Q: What surface does this nanobody cover on its target, S-adenosylmethionine decarboxylase proenzyme from the Microgenomates group?

Target: MNNSNIELFGLHLMFDGYNCDPGKLDDREYVFNVIDGLREHIGMTELTKPVVVKALGNDHHDPGGLSGFVIIKESHISVHTFVKRKFVTADVYSCKQFDTNSVTNYLKKAFATEDADIFIQKRGLRYPKENLI

Starting binder: QVQLVESGGGLAQAGGSLRLSCAASGRTDDINAVAWFRQPPGKEREFVAAGTWNRRYTYYADSVKGRFTISRDNAKNTVYLQMNSLKPEDTAVYYCAASPIPSRGRERFYDYWGQGTQVTVSS

Predicted starting complex, target first:
């Protein structure tokens, strides 16, 4: 067994977007299409249709935001918007390879921002190699 | 910044054909969907056809299905609307539009718009 060729179980991209377009962040149908379009963009197969729900903020005039996800064959995509803060968090986790620069650029364009923090984490580092797909 | 310029409009007879073109320029790598909308005289603007930039999916309004075809060539920066079996009801200003996400007939998803081109179909 040669351990020098360790392959990854999965890759997790985390996107924190700042100074986003609040109209897009507050639009349930738009966020649905961002999620479904991103799944399509990276060539992943959905197991469910995307779900997007409104999450209320506090009772004092904070409109809250939207929370959405899709379960894909290889894991998930999720998005959470914080409209008052012009802020979005997104997660793309997959055991199938995907282009992290392409995903980052898609999300920046979708929410009209150039200001983002990106974190990329390898997952399942101790998962047996003989079970990798 | 994406700029869209329509051309190919004009006068046609009922039953005839026209081909509209939409030239895209600027940051075209920001485009994930393109569409055609039209505004008939005295009416609100309405959806005609849309396609994903990668040409994987196309969508048509019921009133134009089977008669109109949206496409994009190998040069990838020109979008077409082939309009066949034209009817007087197709008379309108036709607009090209583009979106940063895959979009269908939802006008508000389209961030970029052309100036429009007139199509007139006589009886």
């Amino acid at each position: 067994m040669n351990n020098s060729n360790i392959e990854l179980f999965g890759l997790h991209l985390m996107f924190d977007g700042y100074n986003c377009d609040p109209g897009k962040l507050d639009d349930r149908e738009y966020v649905f299409n961002v999620i479904d379009g991103l799944r399509e963009h990276i060539g992943m197969t959905e197991l469910t249709k995307p779900v997007v729900v409104k999450a209320l903020g506090n009772d004092h005039h904070d409109p809250g935001g939207l929370s959405g996800f899709v379960i894909i064959k290889e894991s998930h995509i999720s998005v959470h918007t914080f409209v008052k803060r012009k802020f979005v968090t997104a997660d793309v986790y997959s055991c199938k390879q995907f282009d992290t620069n392409s995903v980052t650029n898609y999300l920046k364009k979708a929410f009209a921002t150039e200001d983002a923090d990106i974190f990329i984490q390898k997952r399942g580092l101790r998962y047996p190699k003989e079970n990798l797909i | 910044q994406v700029q869209l310029v329509e051309s190919g409009g004009g006068l046609a007879q009922a039953g005839g054909s026209l081909r509209l073109s939409c030239a895209a320029s600027g940051r075209t790598d920001d485009i994930n969907a393109v569409a055609w909308f039209r505004q008939p005289p005295g009416k609100e603007r309405e959806f005609v056809a849309a396609g994903t930039w990668n040409r994987r999916y196309t969508y048509y309004a019921d009133s134009v299905k089977g008669r109109f075809t949206i496409s994009r060539d190998n040069a990838k920066n020109t979008v077409y609307l082939q309009m066949n079996s034209l009817k007087p009801e197709d008379t309108a200003v036709y607009y090209c539009a583009a979106s940063p996400i895959p979009s269908r007939g939802r006008e508000r998803f389209y961030d970029y718009w052309g100036q429009g081109t007139q199509v007139t179909v006589s009886s």

A: A mostly helical patch, with Y30, V34 and Y106 among charged residues such as E29, E40 and K109. Structures and binding changes alike are computed, not measured. Numbering is sequential along each chain. Mutations are in the binder, and the residues they contact are the target's. Each candidate is compared with the template, the best design so far.

Q: Keep, cut or indifferent: R to L at position 27, P to Q at 102, R to Y at 108 and F to Y at 109? R27 pairs with target E114, P102 touches G37 and Y106, R108 pairs with D27 and E29, and F109 rests on E29, Y30 and N33.

A: Cut; predicted binding worsens sharply. No reliable pose emerges, and lost salt bridges may contribute.

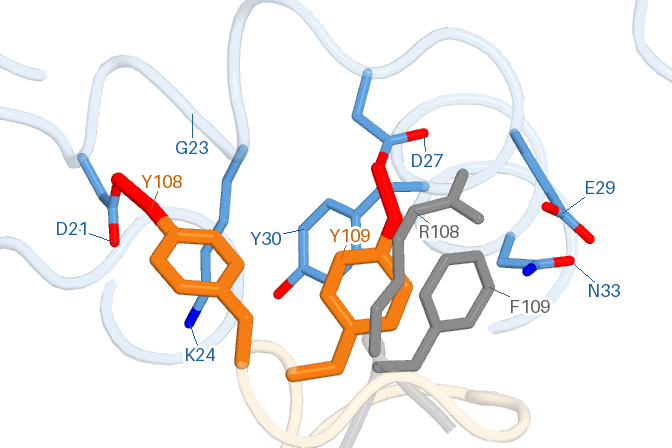
F to Y at 109 and R to Y at 108 near target D27, E29 and Y30, with old side chains gray, new ones orange and target residues blue. Throughout, dashed lines are the polar contacts of just the one model drawn; only those that persist from model to model count as bonds in the text.

Q: True or false: R to Y at positions 27, 106 and 108, with Y to W at 57, would boost affinity. The arginines all form salt bridges, R106 with target E29, while Y57 touches E40.

A: False; predicted affinity plunges, leaving the placement uncertain. Tyrosine cannot replace the charges that complement those acids.

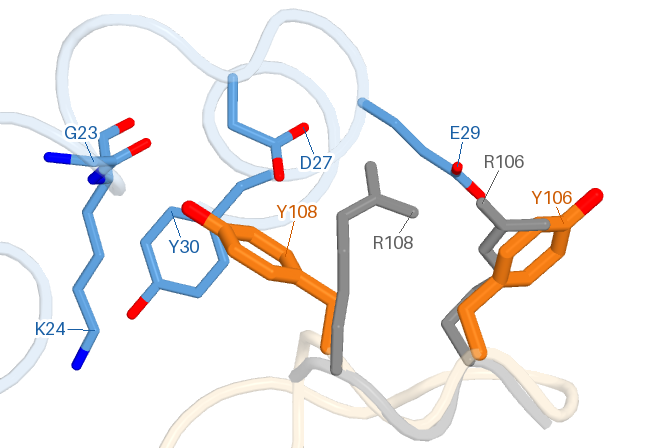
R to Y at 106 and 108, overlaid on the earlier pose, near target D27 and E29.

Q: Is R to Y at position 108 with F to N at 109 an improvement? Both original residues contact target E29.

A: No, a large predicted regression, without a dependable pose. Losing the charge, the ring or both could explain it.

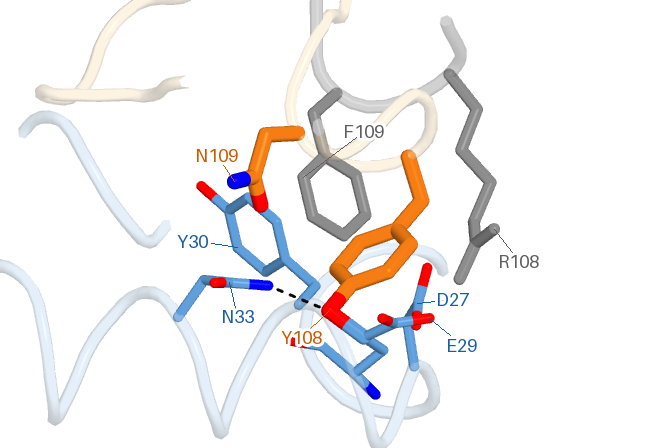
R to Y at 108 and F to N at 109 beside target D27, E29, Y30 and N33.

Q: Your call on N to V at position 32 and Y to S at 57? N32 grazes target H41 and Y106; Y57 lies against E40.

A: Keep; modelled binding improves, making this the template. Neither new residue holds a steady contact, and binder P102 loses target Y106, so contacts don't explain the gain.

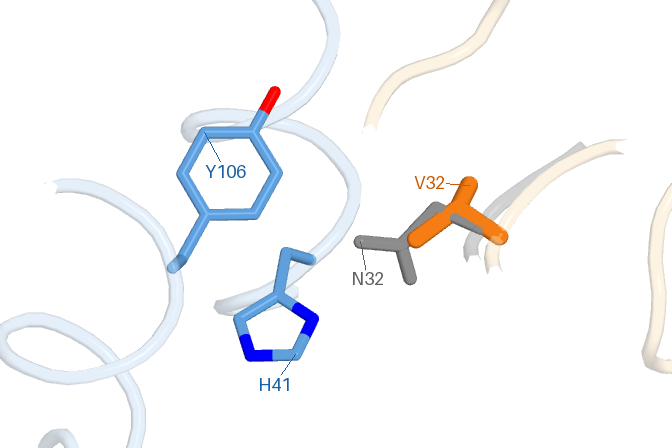
N to V at 32 near target H41 and Y106.

Q: True or false: P to V at position 100 and P to I at 102 would raise affinity. The prolines touch target K109 and G37, respectively.

A: False; predicted affinity stays about level, so the template stands. V100 retains K109, while I102 packs against G37, E40 and H41 and makes a backbone hydrogen bond to Y106. Losses may offset this: binder I101 leaves N33, and D111 loses its salt bridge to K24.

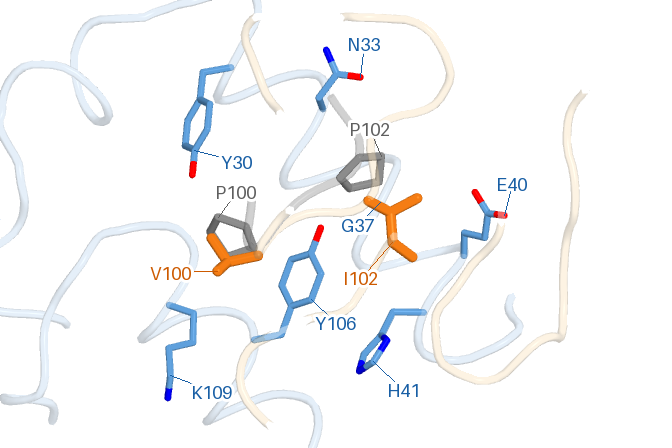
P to V at 100 and P to I at 102 among target G37, E40, H41, Y106 and K109.

Q: Do D to Q at position 30, P to W at 100, R to N at 106 and F to N at 109 improve binding? D30 pairs with target K109, which P100 also touches; R106 and F109 contact E29.

A: No, computed binding is far weaker, in a different pose. Q30 meets H41, W100 covers N105, Y106 and K109, and the asparagines touch little. These contacts apparently cannot replace the lost salt bridges and aromatic packing.

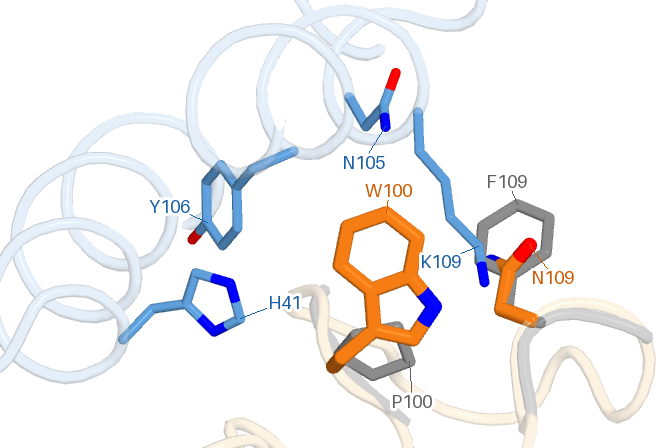
P to W at 100 and F to N at 109, with the old binder overlaid on the new pose, and target H41, N105, Y106 and K109.

Q: Keep or cut I to R at position 101, R to S at 106, F to Y at 109 and D to E at 111? I101 nestles among target Y30, N33, V34 and A110; R106 and F109 contact E29; D111 pairs with K24.

A: Cut; expected binding collapses, with no credible pose. Arginine probably suits that largely nonpolar patch poorly, though it isn't tested alone.

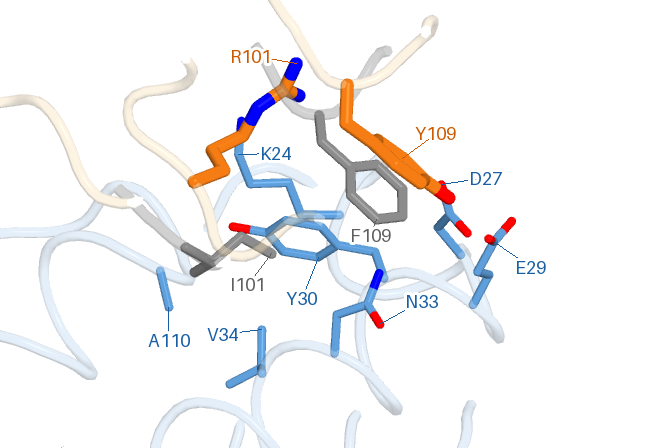
I to R at 101 and F to Y at 109 near target Y30, N33, V34 and A110.

Q: True or false: V to N at position 32, R to G at 55, P to V at 100 and P to I at 102 would boost affinity. V32 and R55 lack steady contacts; the prolines touch target K109 and G37.

A: True, predicted affinity rises, and this becomes the template. Restored N32 packs against Y106, G55 makes no lasting contact, and V100 and I102 repeat their earlier interactions. Binder S57 hydrogen-bonds to E40, while D111 loses K24. The proline replacements alone were neutral, so position 32, position 55 or the combination likely matters.

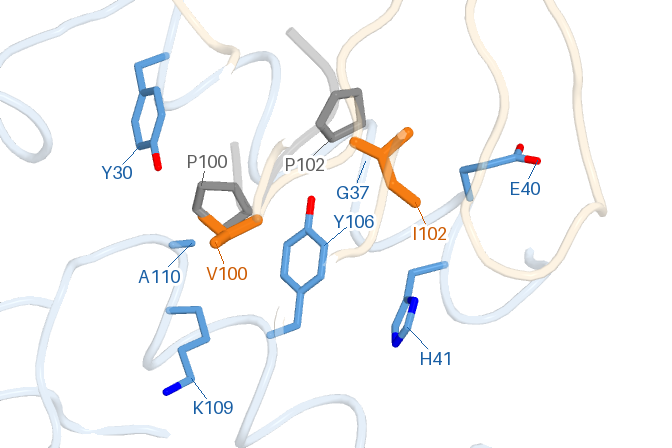
P to V at 100 and P to I at 102 beside target G37, E40, H41, Y106 and K109.

Q: Is R to N at position 56 with F to M at 109 an improvement? R56 hydrogen-bonds to the backbone of target E40 and H41; F109 covers E29, Y30 and N33.

A: No; modelled binding is about the same, and the template stays. N56 loses its hold, but binder Y59 and S103 gain hydrogen bonds to E40 and N33. M109 keeps all three neighbours, suggesting a long nonpolar chain can substitute for the ring.

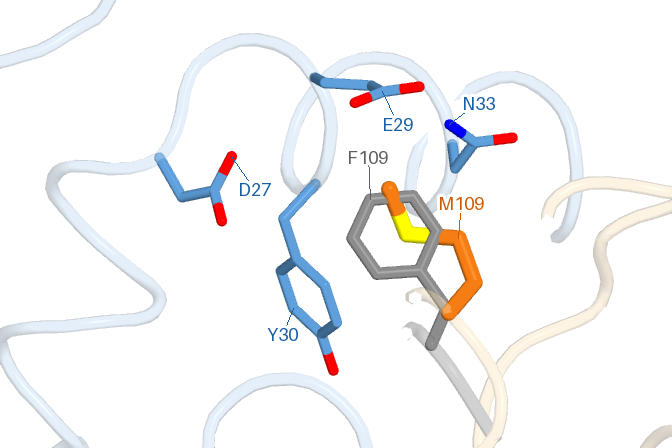
F to M at 109 against target E29, Y30 and N33.

Q: What's the call on S to Y at position 57 and F to T at 109? S57 hydrogen-bonds to target E40; F109 sits against Y30 and its neighbours.

A: Cut; predicted binding falls steeply, and no pose is trustworthy. Threonine may be too short and polar, though the returning tyrosine could contribute.

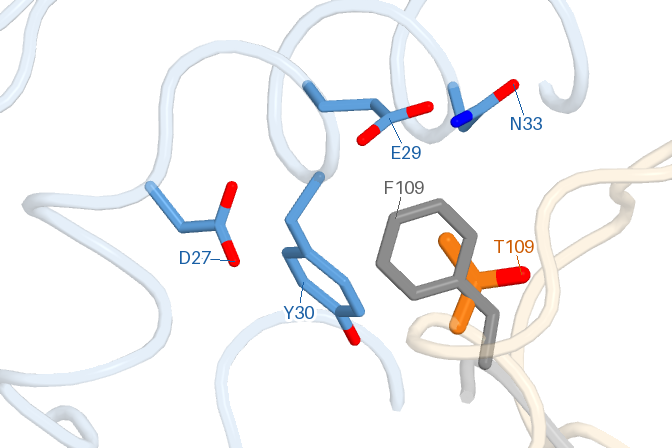
F to T at 109 near target E29, Y30 and N33.

Q: True or false: N to D at position 54 and S to L at 57 would strengthen binding. N54 brushes target H41; S57 bonds to E40.

A: False; computed affinity drops. D54 has no stable contact, and L57 trades the hydrogen bond for packing on E40. That acid may prefer a small polar neighbour and disfavour added negative charge.

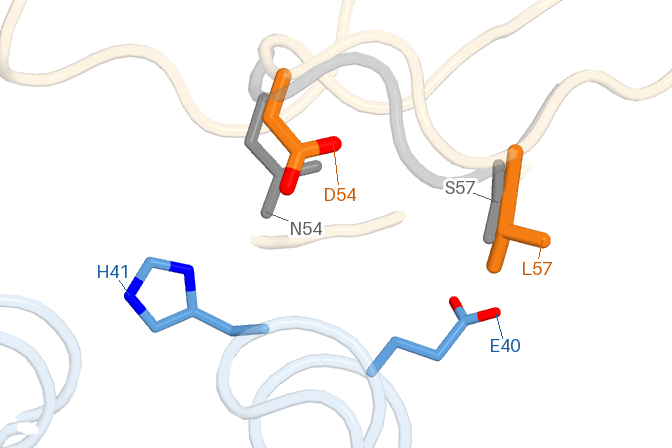
S to L at 57 and N to D at 54 near target E40 and H41.

Q: Do N to Y at position 32, T to H at 52, S to Y at 57 and F to N at 109 help? N32 touches target Y106, T52 skims E40, S57 bonds to it, and F109 covers Y30.

A: No, predicted binding is much worse, with the pose unresolved. Every candidate carrying N109 fares badly, though always alongside other mutations.

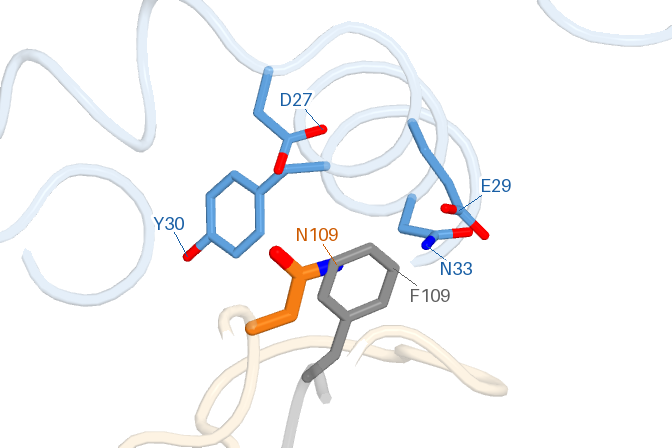
F to N at 109 beside target E29, Y30 and N33.

Q: Keep or cut R to S at position 56, I to V at 101, R to K at 106 and R to E at 108? R56 holds the target backbone, I101 sits between Y30 and Y106, and R106 and R108 pair with E29.

A: Cut; modelled binding worsens greatly, without a convincing pose. Binder E108 would plausibly repel target D27 and E29, and valine offers less packing.

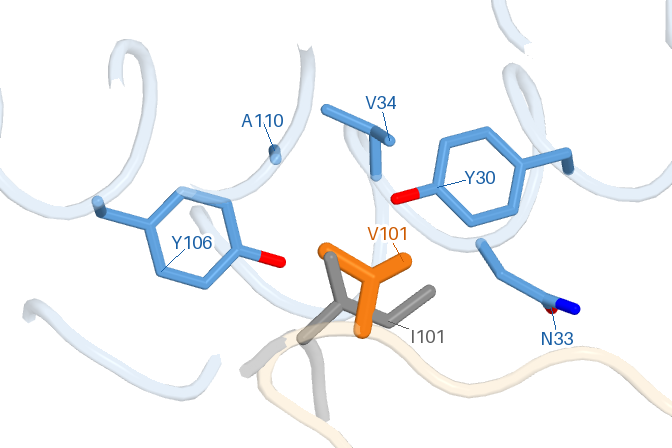
I to V at 101 among target Y30, N33, V34, Y106 and A110.

Q: True or false: T to L at position 52 and I to F at 102 would raise affinity. T52 grazes target E40; I102 contacts G37, E40, H41 and Y106.

A: False; expected affinity declines. Both new residues pack against E40, but F102 loses the other contacts, including the backbone hydrogen bond. The ring may fit poorly here.

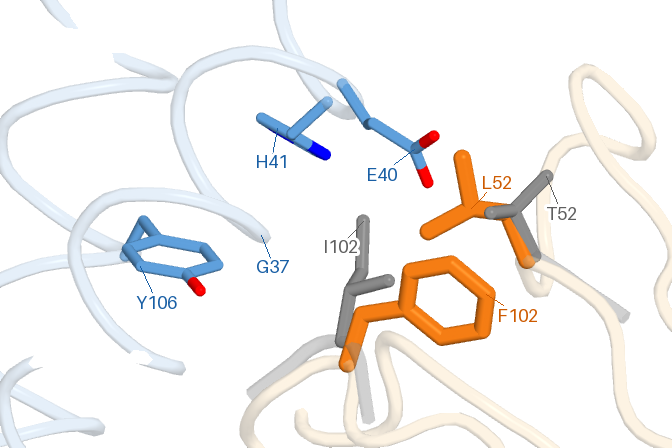
I to F at 102 and T to L at 52 near target G37, E40, H41 and Y106.

Q: Is N to D at position 54 with I to T at 102 an improvement? N54 lightly touches target H41, against which I102 packs.

A: No, a severe predicted regression, with no settled pose. The earlier D54 candidate suffered less, hinting that smaller, polar threonine costs packing.

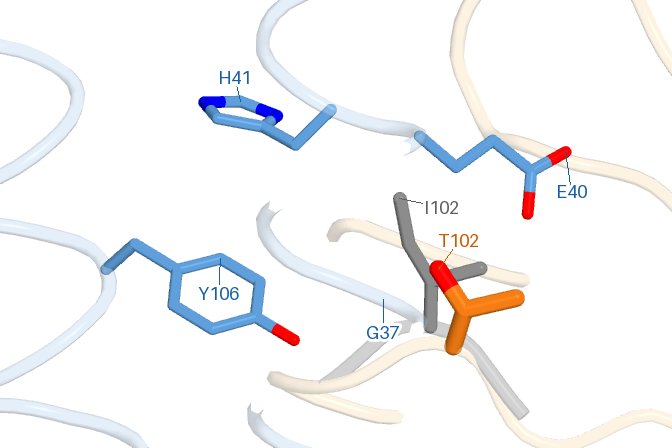
I to T at 102 beside target G37, E40, H41 and Y106.

Q: Your call on R to Q at position 104 and F to I at 109? R104 lies near the like charges of target R39 and K49; F109 spans E29, Y30 and N33.

A: Cut; computed binding is far weaker despite removing that apparent repulsion. Q104 just brushes D36, and I109 keeps Y30 and N33 but loses E29. Branched isoleucine may lack the reach, though either mutation could be responsible.

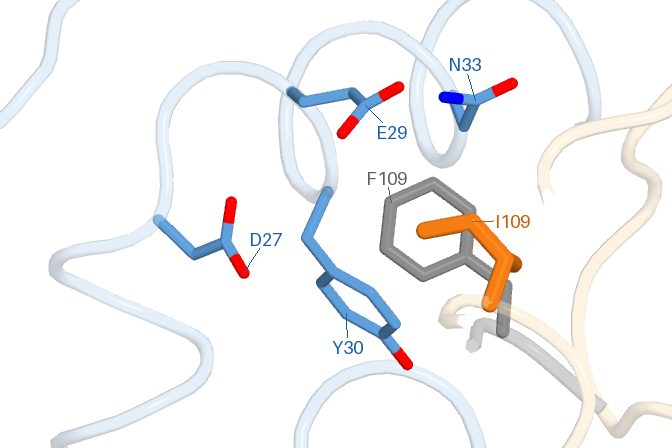
F to I at 109 near target E29, Y30 and N33.

Q: True or false: R to T at position 56, Y to V at 59, I to T at 101 and R to Y at 106 would boost affinity. R56 bonds to target E40 and H41, Y59 skims E40, I101 touches V34 and its neighbours, and R106 pairs with E29.

A: False; predicted affinity falls heavily, and the pose is uncertain. Lost nonpolar packing and a lost salt bridge are plausible causes.

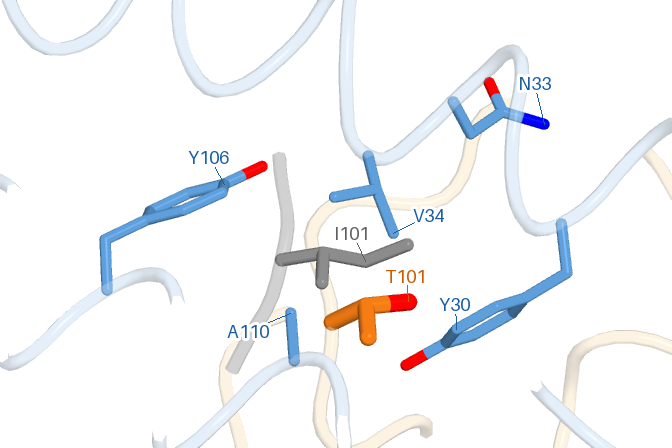
I to T at 101 among target Y30, N33, V34, Y106 and A110.

Q: Which design comes out best?

A: The one carrying R to G at position 55, Y to S at 57, P to V at 100 and P to I at 102. Its predicted binding is far better than the start's, with moderate confidence in the interface.

Final binder: QVQLVESGGGLAQAGGSLRLSCAASGRTDDINAVAWFRQPPGKEREFVAAGTWNGRSTYYADSVKGRFTISRDNAKNTVYLQMNSLKPEDTAVYYCAASVIISRGRERFYDYWGQGTQVTVSS

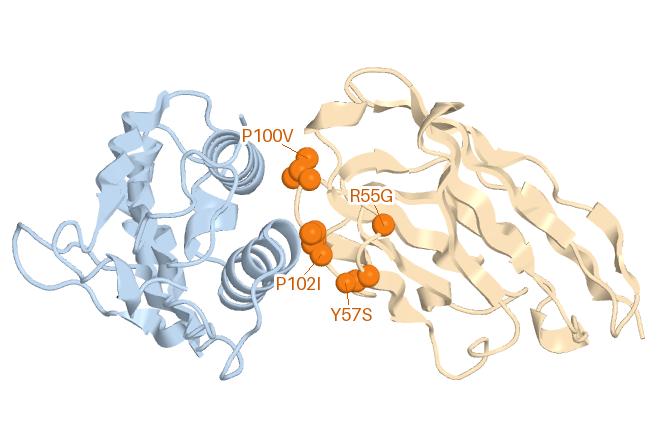
The final complex, with target pale blue, binder pale orange and side chains differing from the start as orange spheres.

Q: What does this target want from a binder?

A: The predictions favor a nonpolar CDR3 core: I101 against target Y30, V34 and A110, I102 against G37 and H41, and phenylalanine or methionine at 109 over Y30. Around it, they favor binder R106 and R108 facing the acidic D27/E29 patch, D30 facing K109, and a small polar residue at 57 beside E40. They discourage removing those arginines, putting short or polar residues in the core, and adding bulk near E40. Because mutations come in groups, these single-position preferences remain inferences.